Client: The target is PTS sugar transporter subunit IIA from Fusobacterium sp.

Target sequence: MLKEILGNRINIVENVKDWEDAIRTAAKPLVDDLSVKESYLDAMINNVKKYGTYIVVASKVAMPHSRPEDGVNKNCLALLKINEGVFFGDDTDEEDRVHLVFVLGTTDNDSHINTLTQLMEVIDDEEKIDRLSEAKTVSEITELL

Starting minibinder: SKRRDRLIIRILTKVVKSVDIDEETKEEVLSLLESGDIDEALKLLKEVLKEKGDPEMLFAIDLIVEEMLERREEQ

Computed backbone of the complex, before any changes:
């Protein structure tokens, strides 16, 4: 279950300053528990600056990530739900208004395949995305996952 | 599924527009995406990214796009 992979790394905020703040805020639990180094956050932000918003994987959903060598200590996942949303790209494209930020850290082993499979089930499910985006509590989020 | 195809096309379009490759190749990949030929667009894009040595975008494609392609959606 995706909720088991996430554990206590699910957070809700009303708003964030911008997309960079969204990534740093979403990743903070992973830095705090040593799943990733600070360098991993920098790498994810630099990737967006260089390549744009390829990490917006569905309407309302971003999946920030970088390569394992950029600072992943163990396979990990964190979720930040942003009530007001934030634009990762041009603010005229509502498809880039993100409410759900899944920060993913992977190592070079098979255990990350299970996380990706379960995450893709959420990404494929537009109704679940909408319900997650409208959730008011962490408990409501975990019940949907 | 058609939803997955739309998501893949959207992601690959963003990747193509962002990478440092020649305009003729960008136009070719974008044309393939517009016609819905995801397999050929992806093949061409990956070939060019390998030639340029862009490990970040190759990693992103393998992580996100290949997983979306491999899954059969029955809902």

Consultant: All structures and binding effects here are a model's predictions, presumably reasonable guesses but not measurements.

Client: What does the first step, Lys14→Ile/Phe59→Leu/Leu63→Met on the binder, do?

Consultant: It is predicted to destabilize the complex greatly, leaving no reliable pose. Lys14, in helix 1, hydrogen-bonds to target Thr53 and pairs with target Asp96, which isoleucine cannot do. Phe59 and Leu63, in helix 4, pack around target His65, so any of the edits could contribute. The starting design remains the parent, the best so far.

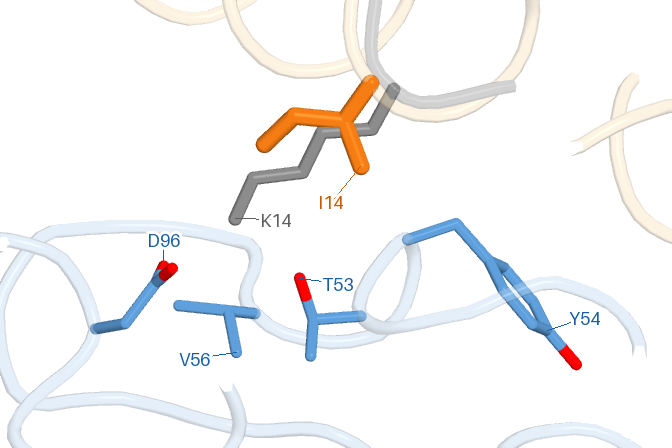
Lys14→Ile laid onto the parent's pose near target Thr53, Tyr54 and Asp96, with the old side chain gray, the new orange and the target blue. Here and below, any dashes link polar atoms that lie close in one sampled model; the text follows the consensus of the predictions, so the two can differ.

Client: And Arg3→Asn/Ile64→Trp?

Consultant: Strong destabilization is predicted. Arg3's salt bridge to target Glu126 and its backbone hydrogen bonds disappear with the shorter asparagine. In helix 4, tryptophan leaves target Val57 and His65 for Leu116, Leu119, Met120 and Ile123. Binder Leu7 and Ile11 also lose their packing, perhaps because the bulky ring displaces helix 1.

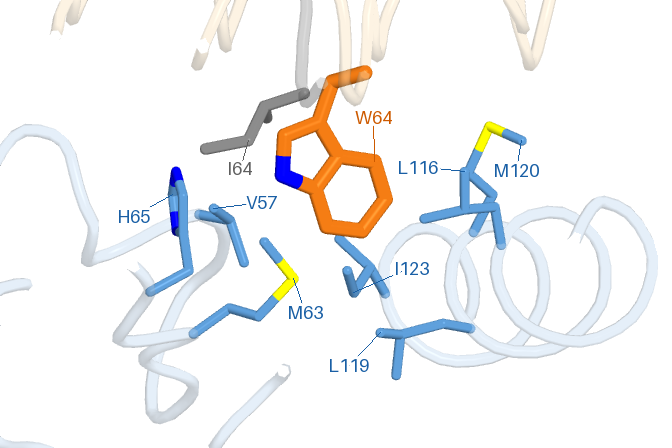
Ile64→Trp with target Val57, Met63, His65 and Met120.

Client: What about Pro55→Gln/Ile64→Met?

Consultant: Predicted stability stays level, so the parent stands. Gln55 only grazes target Arg67, where proline packed. Methionine keeps isoleucine's contacts with target Val57, Met63 and His65 and adds Tyr54, suggesting that a flexible hydrophobic chain also fits.

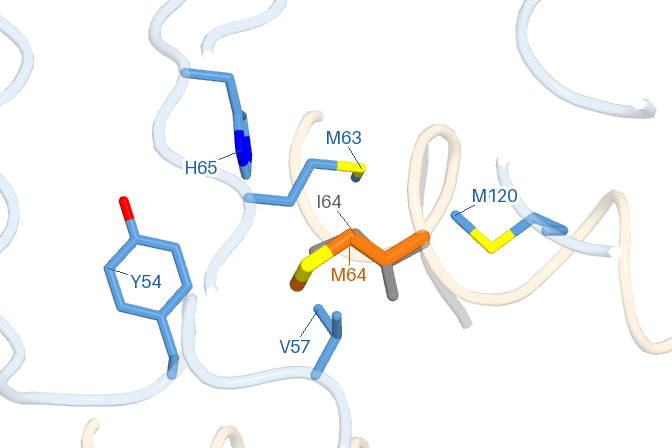
Ile64→Met with target Tyr54, Val57, Met63 and His65.

Client: Next is Asp54→Asn/Glu67→Pro.

Consultant: This is predicted to stabilize the complex and becomes the parent. Asn54, in the loop before helix 4, keeps the hydrogen bond to target Tyr51. Pro67 gives up glutamate's bond to target Thr117 and sits lightly by Leu116 and Met120. Shedding negative charge may suit this acidic target, though neither edit is isolated.

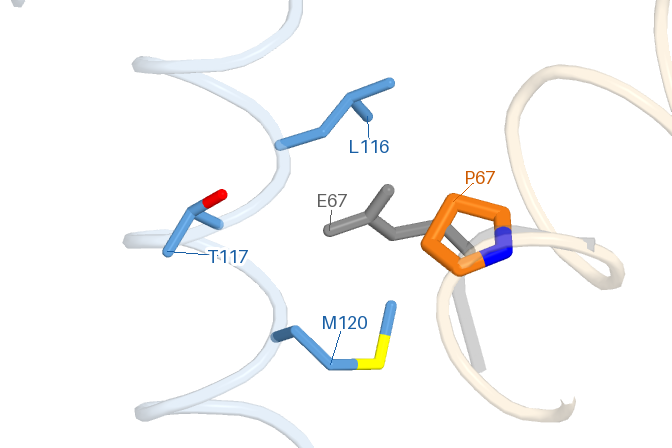
Glu67→Pro with target Leu116, Thr117 and Met120.

Client: How does Leu7→Ala/Phe59→Tyr/Pro67→Asp fare?

Consultant: The model expects it to destabilize the complex severely. Ala7 loses leucine's packing on target Ala58, while Tyr59 keeps phenylalanine's partners. Asp67 puts a charge beside hydrophobic target Leu116 and Met120. Lost packing and poorly solvated charge are both plausible costs.

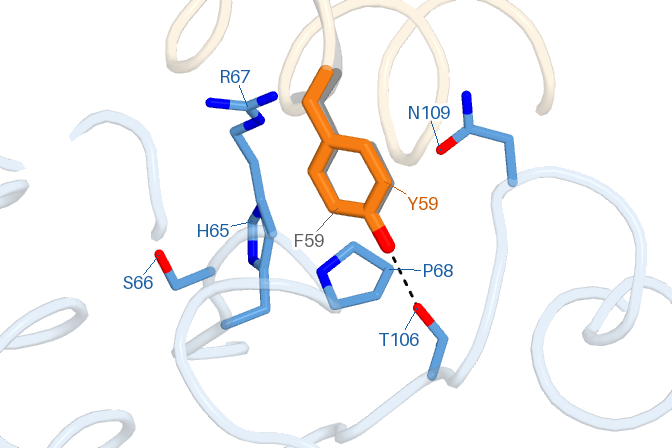
Phe59→Tyr with target His65, Ser66, Arg67, Pro68 and Asn109.

Client: And Arg4→Thr/Val15→Ile/Phe59→Leu?

Consultant: Together they are predicted to stabilize the complex, and all carry forward. In helix 1, Thr4 replaces a salt bridge to target Asp124 with a hydrogen bond, and Ile15, like valine, just brushes target Tyr54. Leu59 keeps only target His65 and Arg67, while binder Arg71 and Gln75 gain contacts with target Glu121 and Asp124, respectively. No single edit clearly explains the gain.

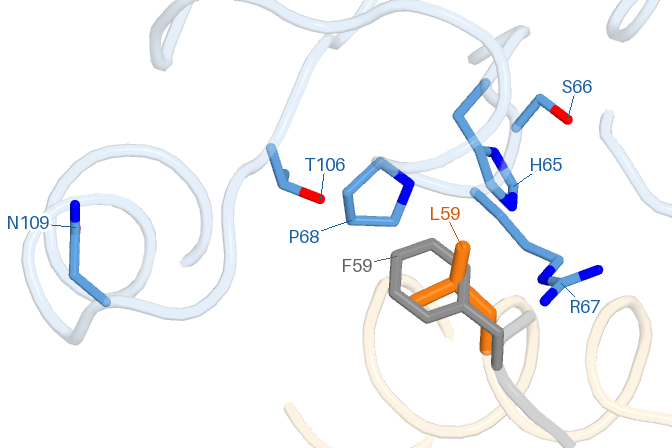
Phe59→Leu with target His65, Ser66, Arg67 and Pro68.

Client: What happens with Pro55→Ser/Glu56→Gln/Met57→Leu, at the start of helix 4?

Consultant: No real change in stability is predicted, so the parent stays. Ser55 hydrogen-bonds to target Arg67. Gln56 trades the salt bridge with that arginine for hydrogen bonds to target Asn47 and Ser66, which may compensate. Leu57 packs against target Tyr51 and Tyr54 as methionine did.

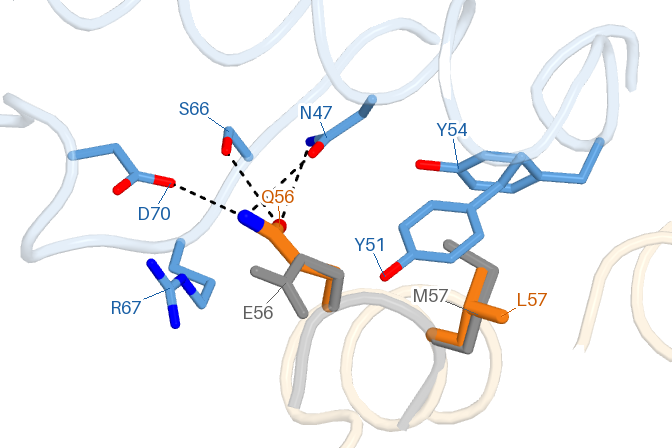
Glu56→Gln/Met57→Leu with target Asn47, Tyr51, Tyr54, Ser66 and Arg67.

Client: Then Glu56→Gln/Ala60→Ser/Met68→Leu?

Consultant: The computed complex is about as stable as the parent's. Gln56 again swaps charge pairing for hydrogen bonds. Ser60 stays against target Tyr54 and bonds to it and His65, while Leu68 keeps target Met120 but loses Val57. Extra hydrogen bonds may merely repay the cost of shedding water.

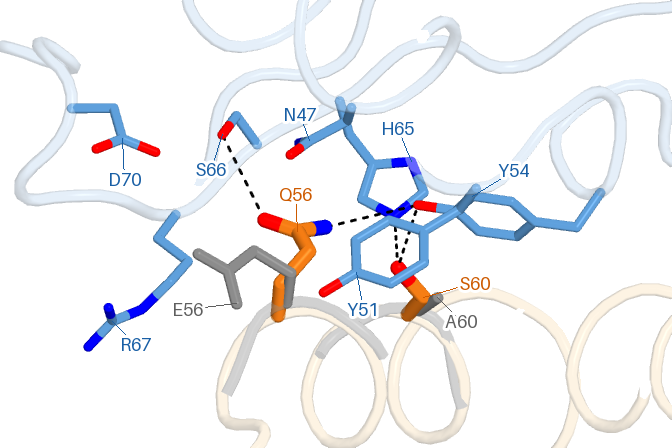
Glu56→Gln/Ala60→Ser with target Asn47, Tyr54, His65 and Ser66.

Client: What of Ser18→Gly/Leu59→Phe/Ile64→Val?

Consultant: These are predicted neither to stabilize nor to destabilize the complex. Gly18, ending helix 1, loses serine's hydrogen bond to the backbone of target Tyr51. Phe59 regains target Ser66 and Pro68, while the smaller Val64 retains only target Met63. Gains and losses may cancel.

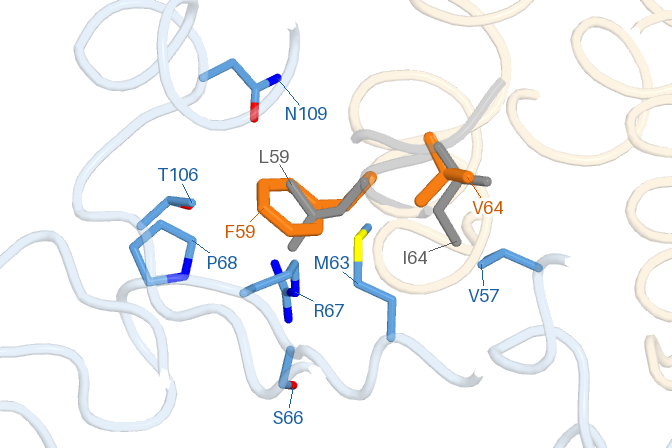
Leu59→Phe/Ile64→Val with target Val57, Met63, Ser66, Arg67 and Pro68.

Client: And Arg3→Tyr/Pro55→Ser?

Consultant: Predicted stability hardly moves. Tyr3 loses arginine's backbone hydrogen bonds and its salt bridge to target Asp124, but packs on Asp124 and Glu126. Ser55 again bonds to target Arg67. A long side chain at position 3 apparently can manage without a charge.

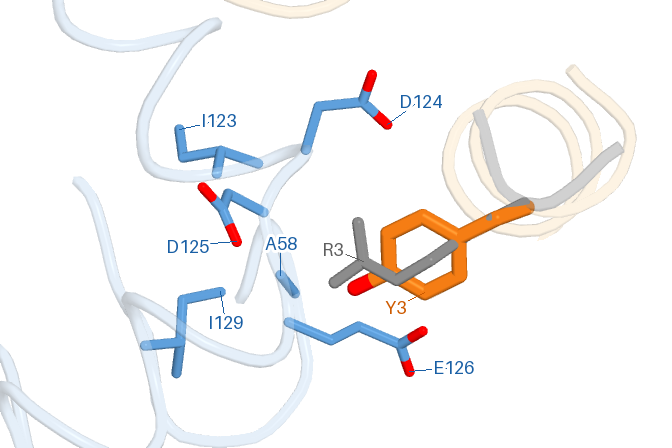
Arg3→Tyr with target Ile123, Asp124 and Glu126.

Client: How about Glu34→Lys/Glu56→Gln/Met68→Leu?

Consultant: The predicted effect is neutral. Position 34, in helix 2, has no lasting target contact with either charge. Gln56 bonds to target Asn47, Tyr54 and Ser66 in place of the salt bridge, and Leu68 still covers target Met120, probably enough for a hydrophobic residue there.

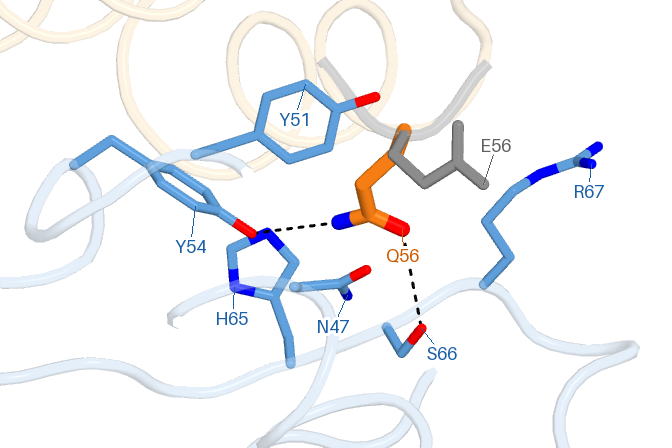
Glu56→Gln with target Asn47, Tyr51, Tyr54, Ser66 and Arg67.

Client: What does Met57→Leu/Leu59→Asp do?

Consultant: It is predicted to destabilize the complex sharply. Leu57 keeps both target tyrosines and was tolerated earlier, so suspicion falls on Asp59. It forms a salt bridge with target Arg67, but leaves target His65, and binder Glu56 loses its own bridge. Charge pairing seems a poor substitute for hydrophobic packing here.

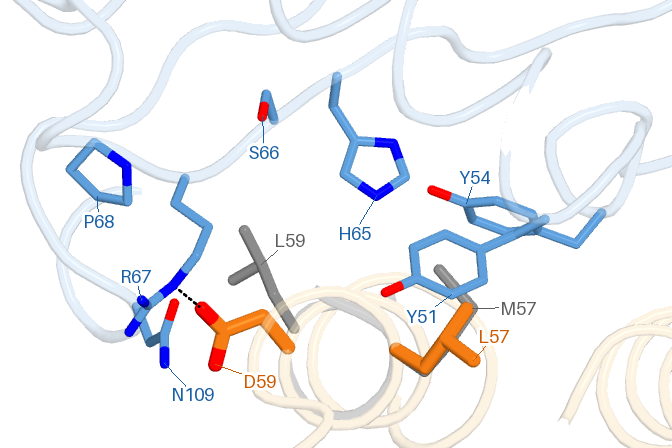
Leu59→Asp/Met57→Leu with target Tyr51, Tyr54, His65 and Arg67.

Client: And Ile11→Met/Glu56→Tyr?

Consultant: Here the complex is predicted to be destabilized. In helix 1, Met11 loses isoleucine's packing on target Val57 and only skims Tyr54. Tyr56 bonds to target Asp70 but gives up the bridge to Arg67. Since glutamine does without that bridge, the lost packing or the ring's bulk seems likelier to matter.

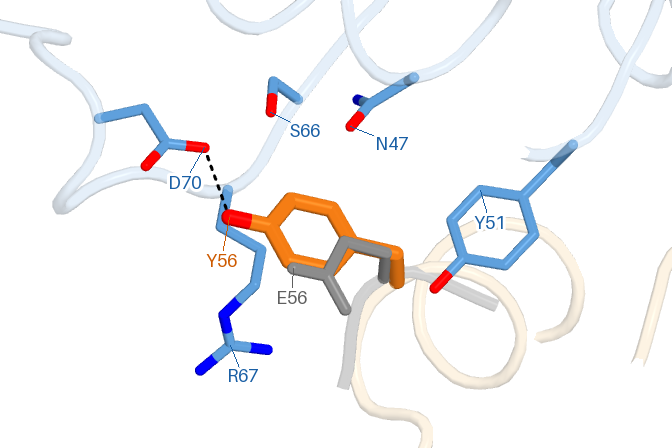
Glu56→Tyr with target Asn47, Tyr51, Arg67 and Asp70.

Client: What about Arg3→Tyr/Pro55→Ser/Met57→Leu?

Consultant: The prediction is essentially unchanged stability. Tyr3 again lies on target Asp124 and Glu126, Ser55 bonds to target Arg67, and Leu57 covers target Tyr51 and Tyr54. Each keeps a hold on its predecessor's patch, which may explain the tolerance.

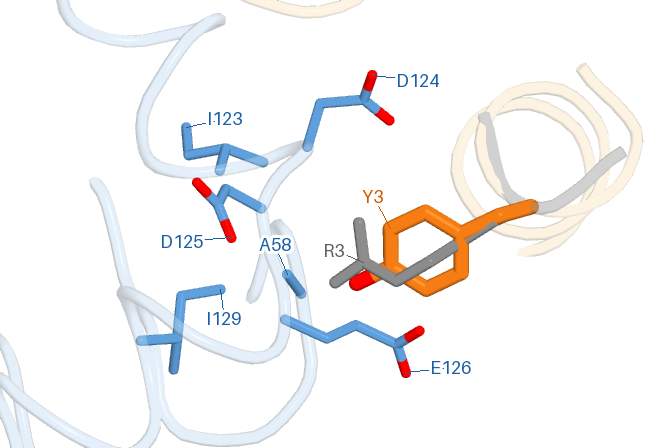
Arg3→Tyr with target Asp124 and Glu126.

Client: And the charge edits Pro55→Asp/Glu56→Lys?

Consultant: They leave the complex's predicted stability much as it is. Asp55 takes over the salt bridge to target Arg67, though it nears target Glu69. Lys56 bonds to target Asn47 but sits close to Arg67's like charge. Attraction and repulsion may balance.

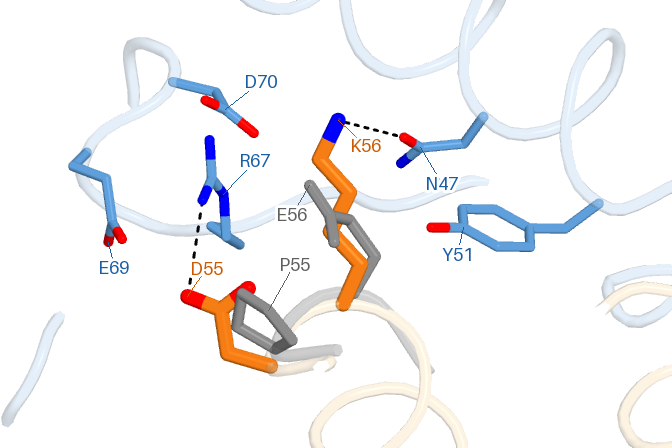
Pro55→Asp/Glu56→Lys with target Asn47, Arg67 and Glu69.

Client: How does Arg3→Tyr/Met57→Leu/Ala60→Ser compare?

Consultant: This combination is predicted to destabilize the complex, although each edit appeared in a neutral step. Tyr3 and Leu57 pack as before, and Ser60 bonds to target His65. Binder Glu56 loses its packing on target Tyr51 and its bridge to Arg67. Small costs may add up, but the contacts do not settle it.

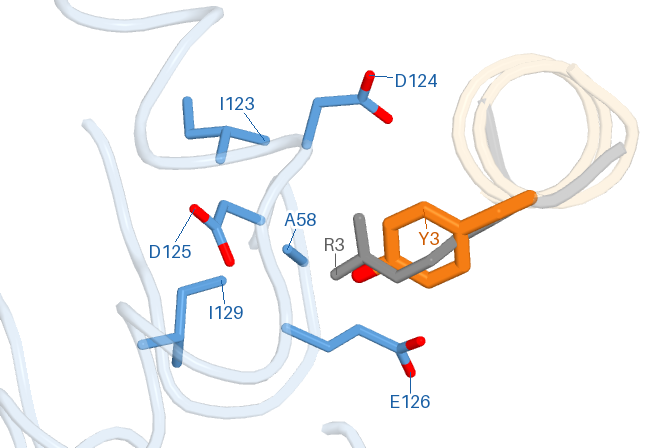
Arg3→Tyr with target Ile123, Asp124 and Glu126.

Client: And Arg10→Gln/Ile11→Met/Ala60→Arg?

Consultant: A large destabilization is predicted, with no dependable pose. Glutamine cannot replace Arg10's salt bridge from helix 1 to target Asp96, and Met11 previously lost target Val57. Arginine may also be too large for Ala60's place against target Tyr54.

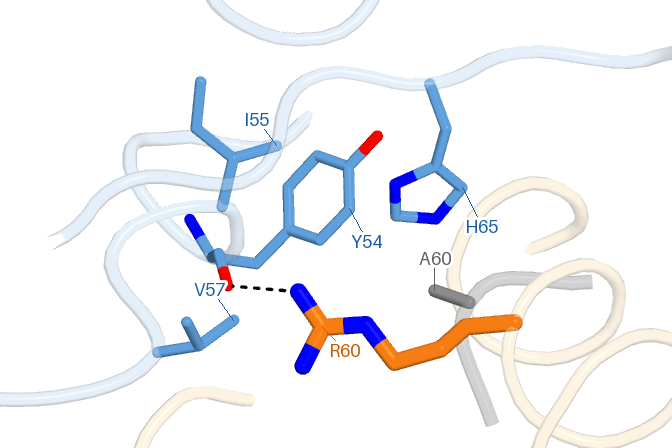
Ala60→Arg with target Tyr54, Ile55, Val57 and His65.

Client: What about Glu56→Ala/Ile64→Ala/Arg71→Gln?

Consultant: These are predicted to destabilize the complex heavily, and the pose is again uncertain. The edits remove Glu56's bridge to target Arg67, Arg71's bridge from late helix 4 to target Asp124, and most of the side chain packing on target Val57, Met63 and His65. Their separate costs are unknown.

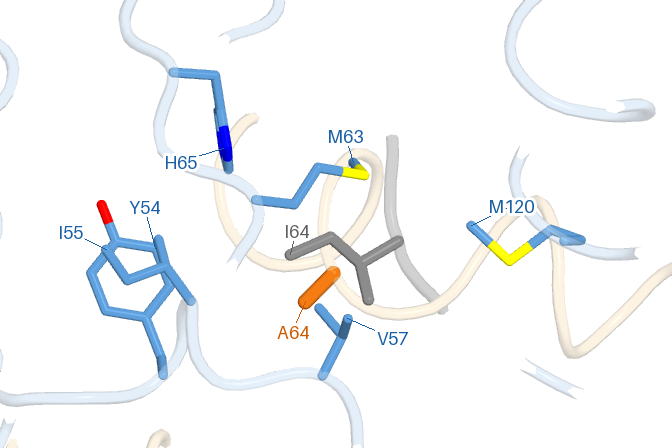
Ile64→Ala laid onto the parent's pose near target Val57, Met63 and His65.

Client: Which design is best overall?

Consultant: The one carrying Arg4→Thr/Val15→Ile/Asp54→Asn/Phe59→Leu/Glu67→Pro. It is predicted to form a much more stable complex than the start, with a confidently modelled interface.

Final sequence: SKRTDRLIIRILTKIVKSVDIDEETKEEVLSLLESGDIDEALKLLKEVLKEKGNPEMLLAIDLIVEPMLERREEQ

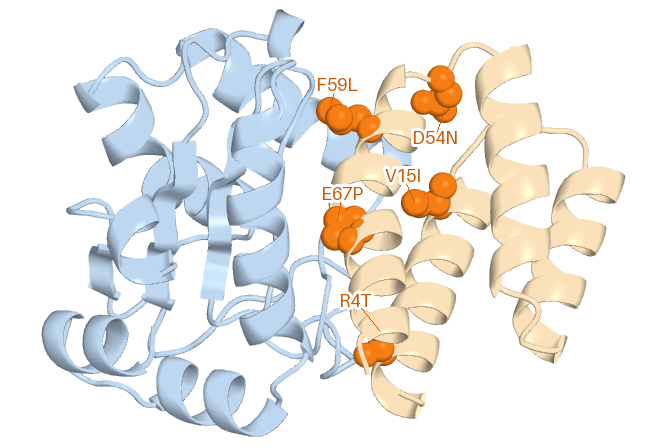
The final complex, with the target pale blue, the binder pale orange and side chains that differ from the start as orange spheres.

Client: What does this target want from a binder?

Consultant: The predictions favor a hydrophobic face on binder helices 1 and 4, though the grouped edits make each position's role an inference. Binder Leu7 and Ile11 cover target Ala58 and Val57. Leucine or phenylalanine at 59, Leu63 and a medium hydrophobic residue at 64 surround target His65. Methionine or leucine suits 57, against target Tyr51 and Tyr54, and 68, against target Met120. Position 60 is best kept small, preferably alanine.

Around that face, they favor keeping binder Arg10 and Lys14 by target Asp96, and Arg71 by target Asp124. Uncharged Thr4, Asn54 and Pro67 come with the predicted gains, while binder positions 55 and 56 accept several polar side chains.

They disfavor aspartate at binder position 59 and, less certainly, at 67, tryptophan or alanine at 64, arginine at 60, methionine at 11, and shortening residues 3 or 7. A new salt bridge or hydrogen bond does not by itself bring a predicted gain.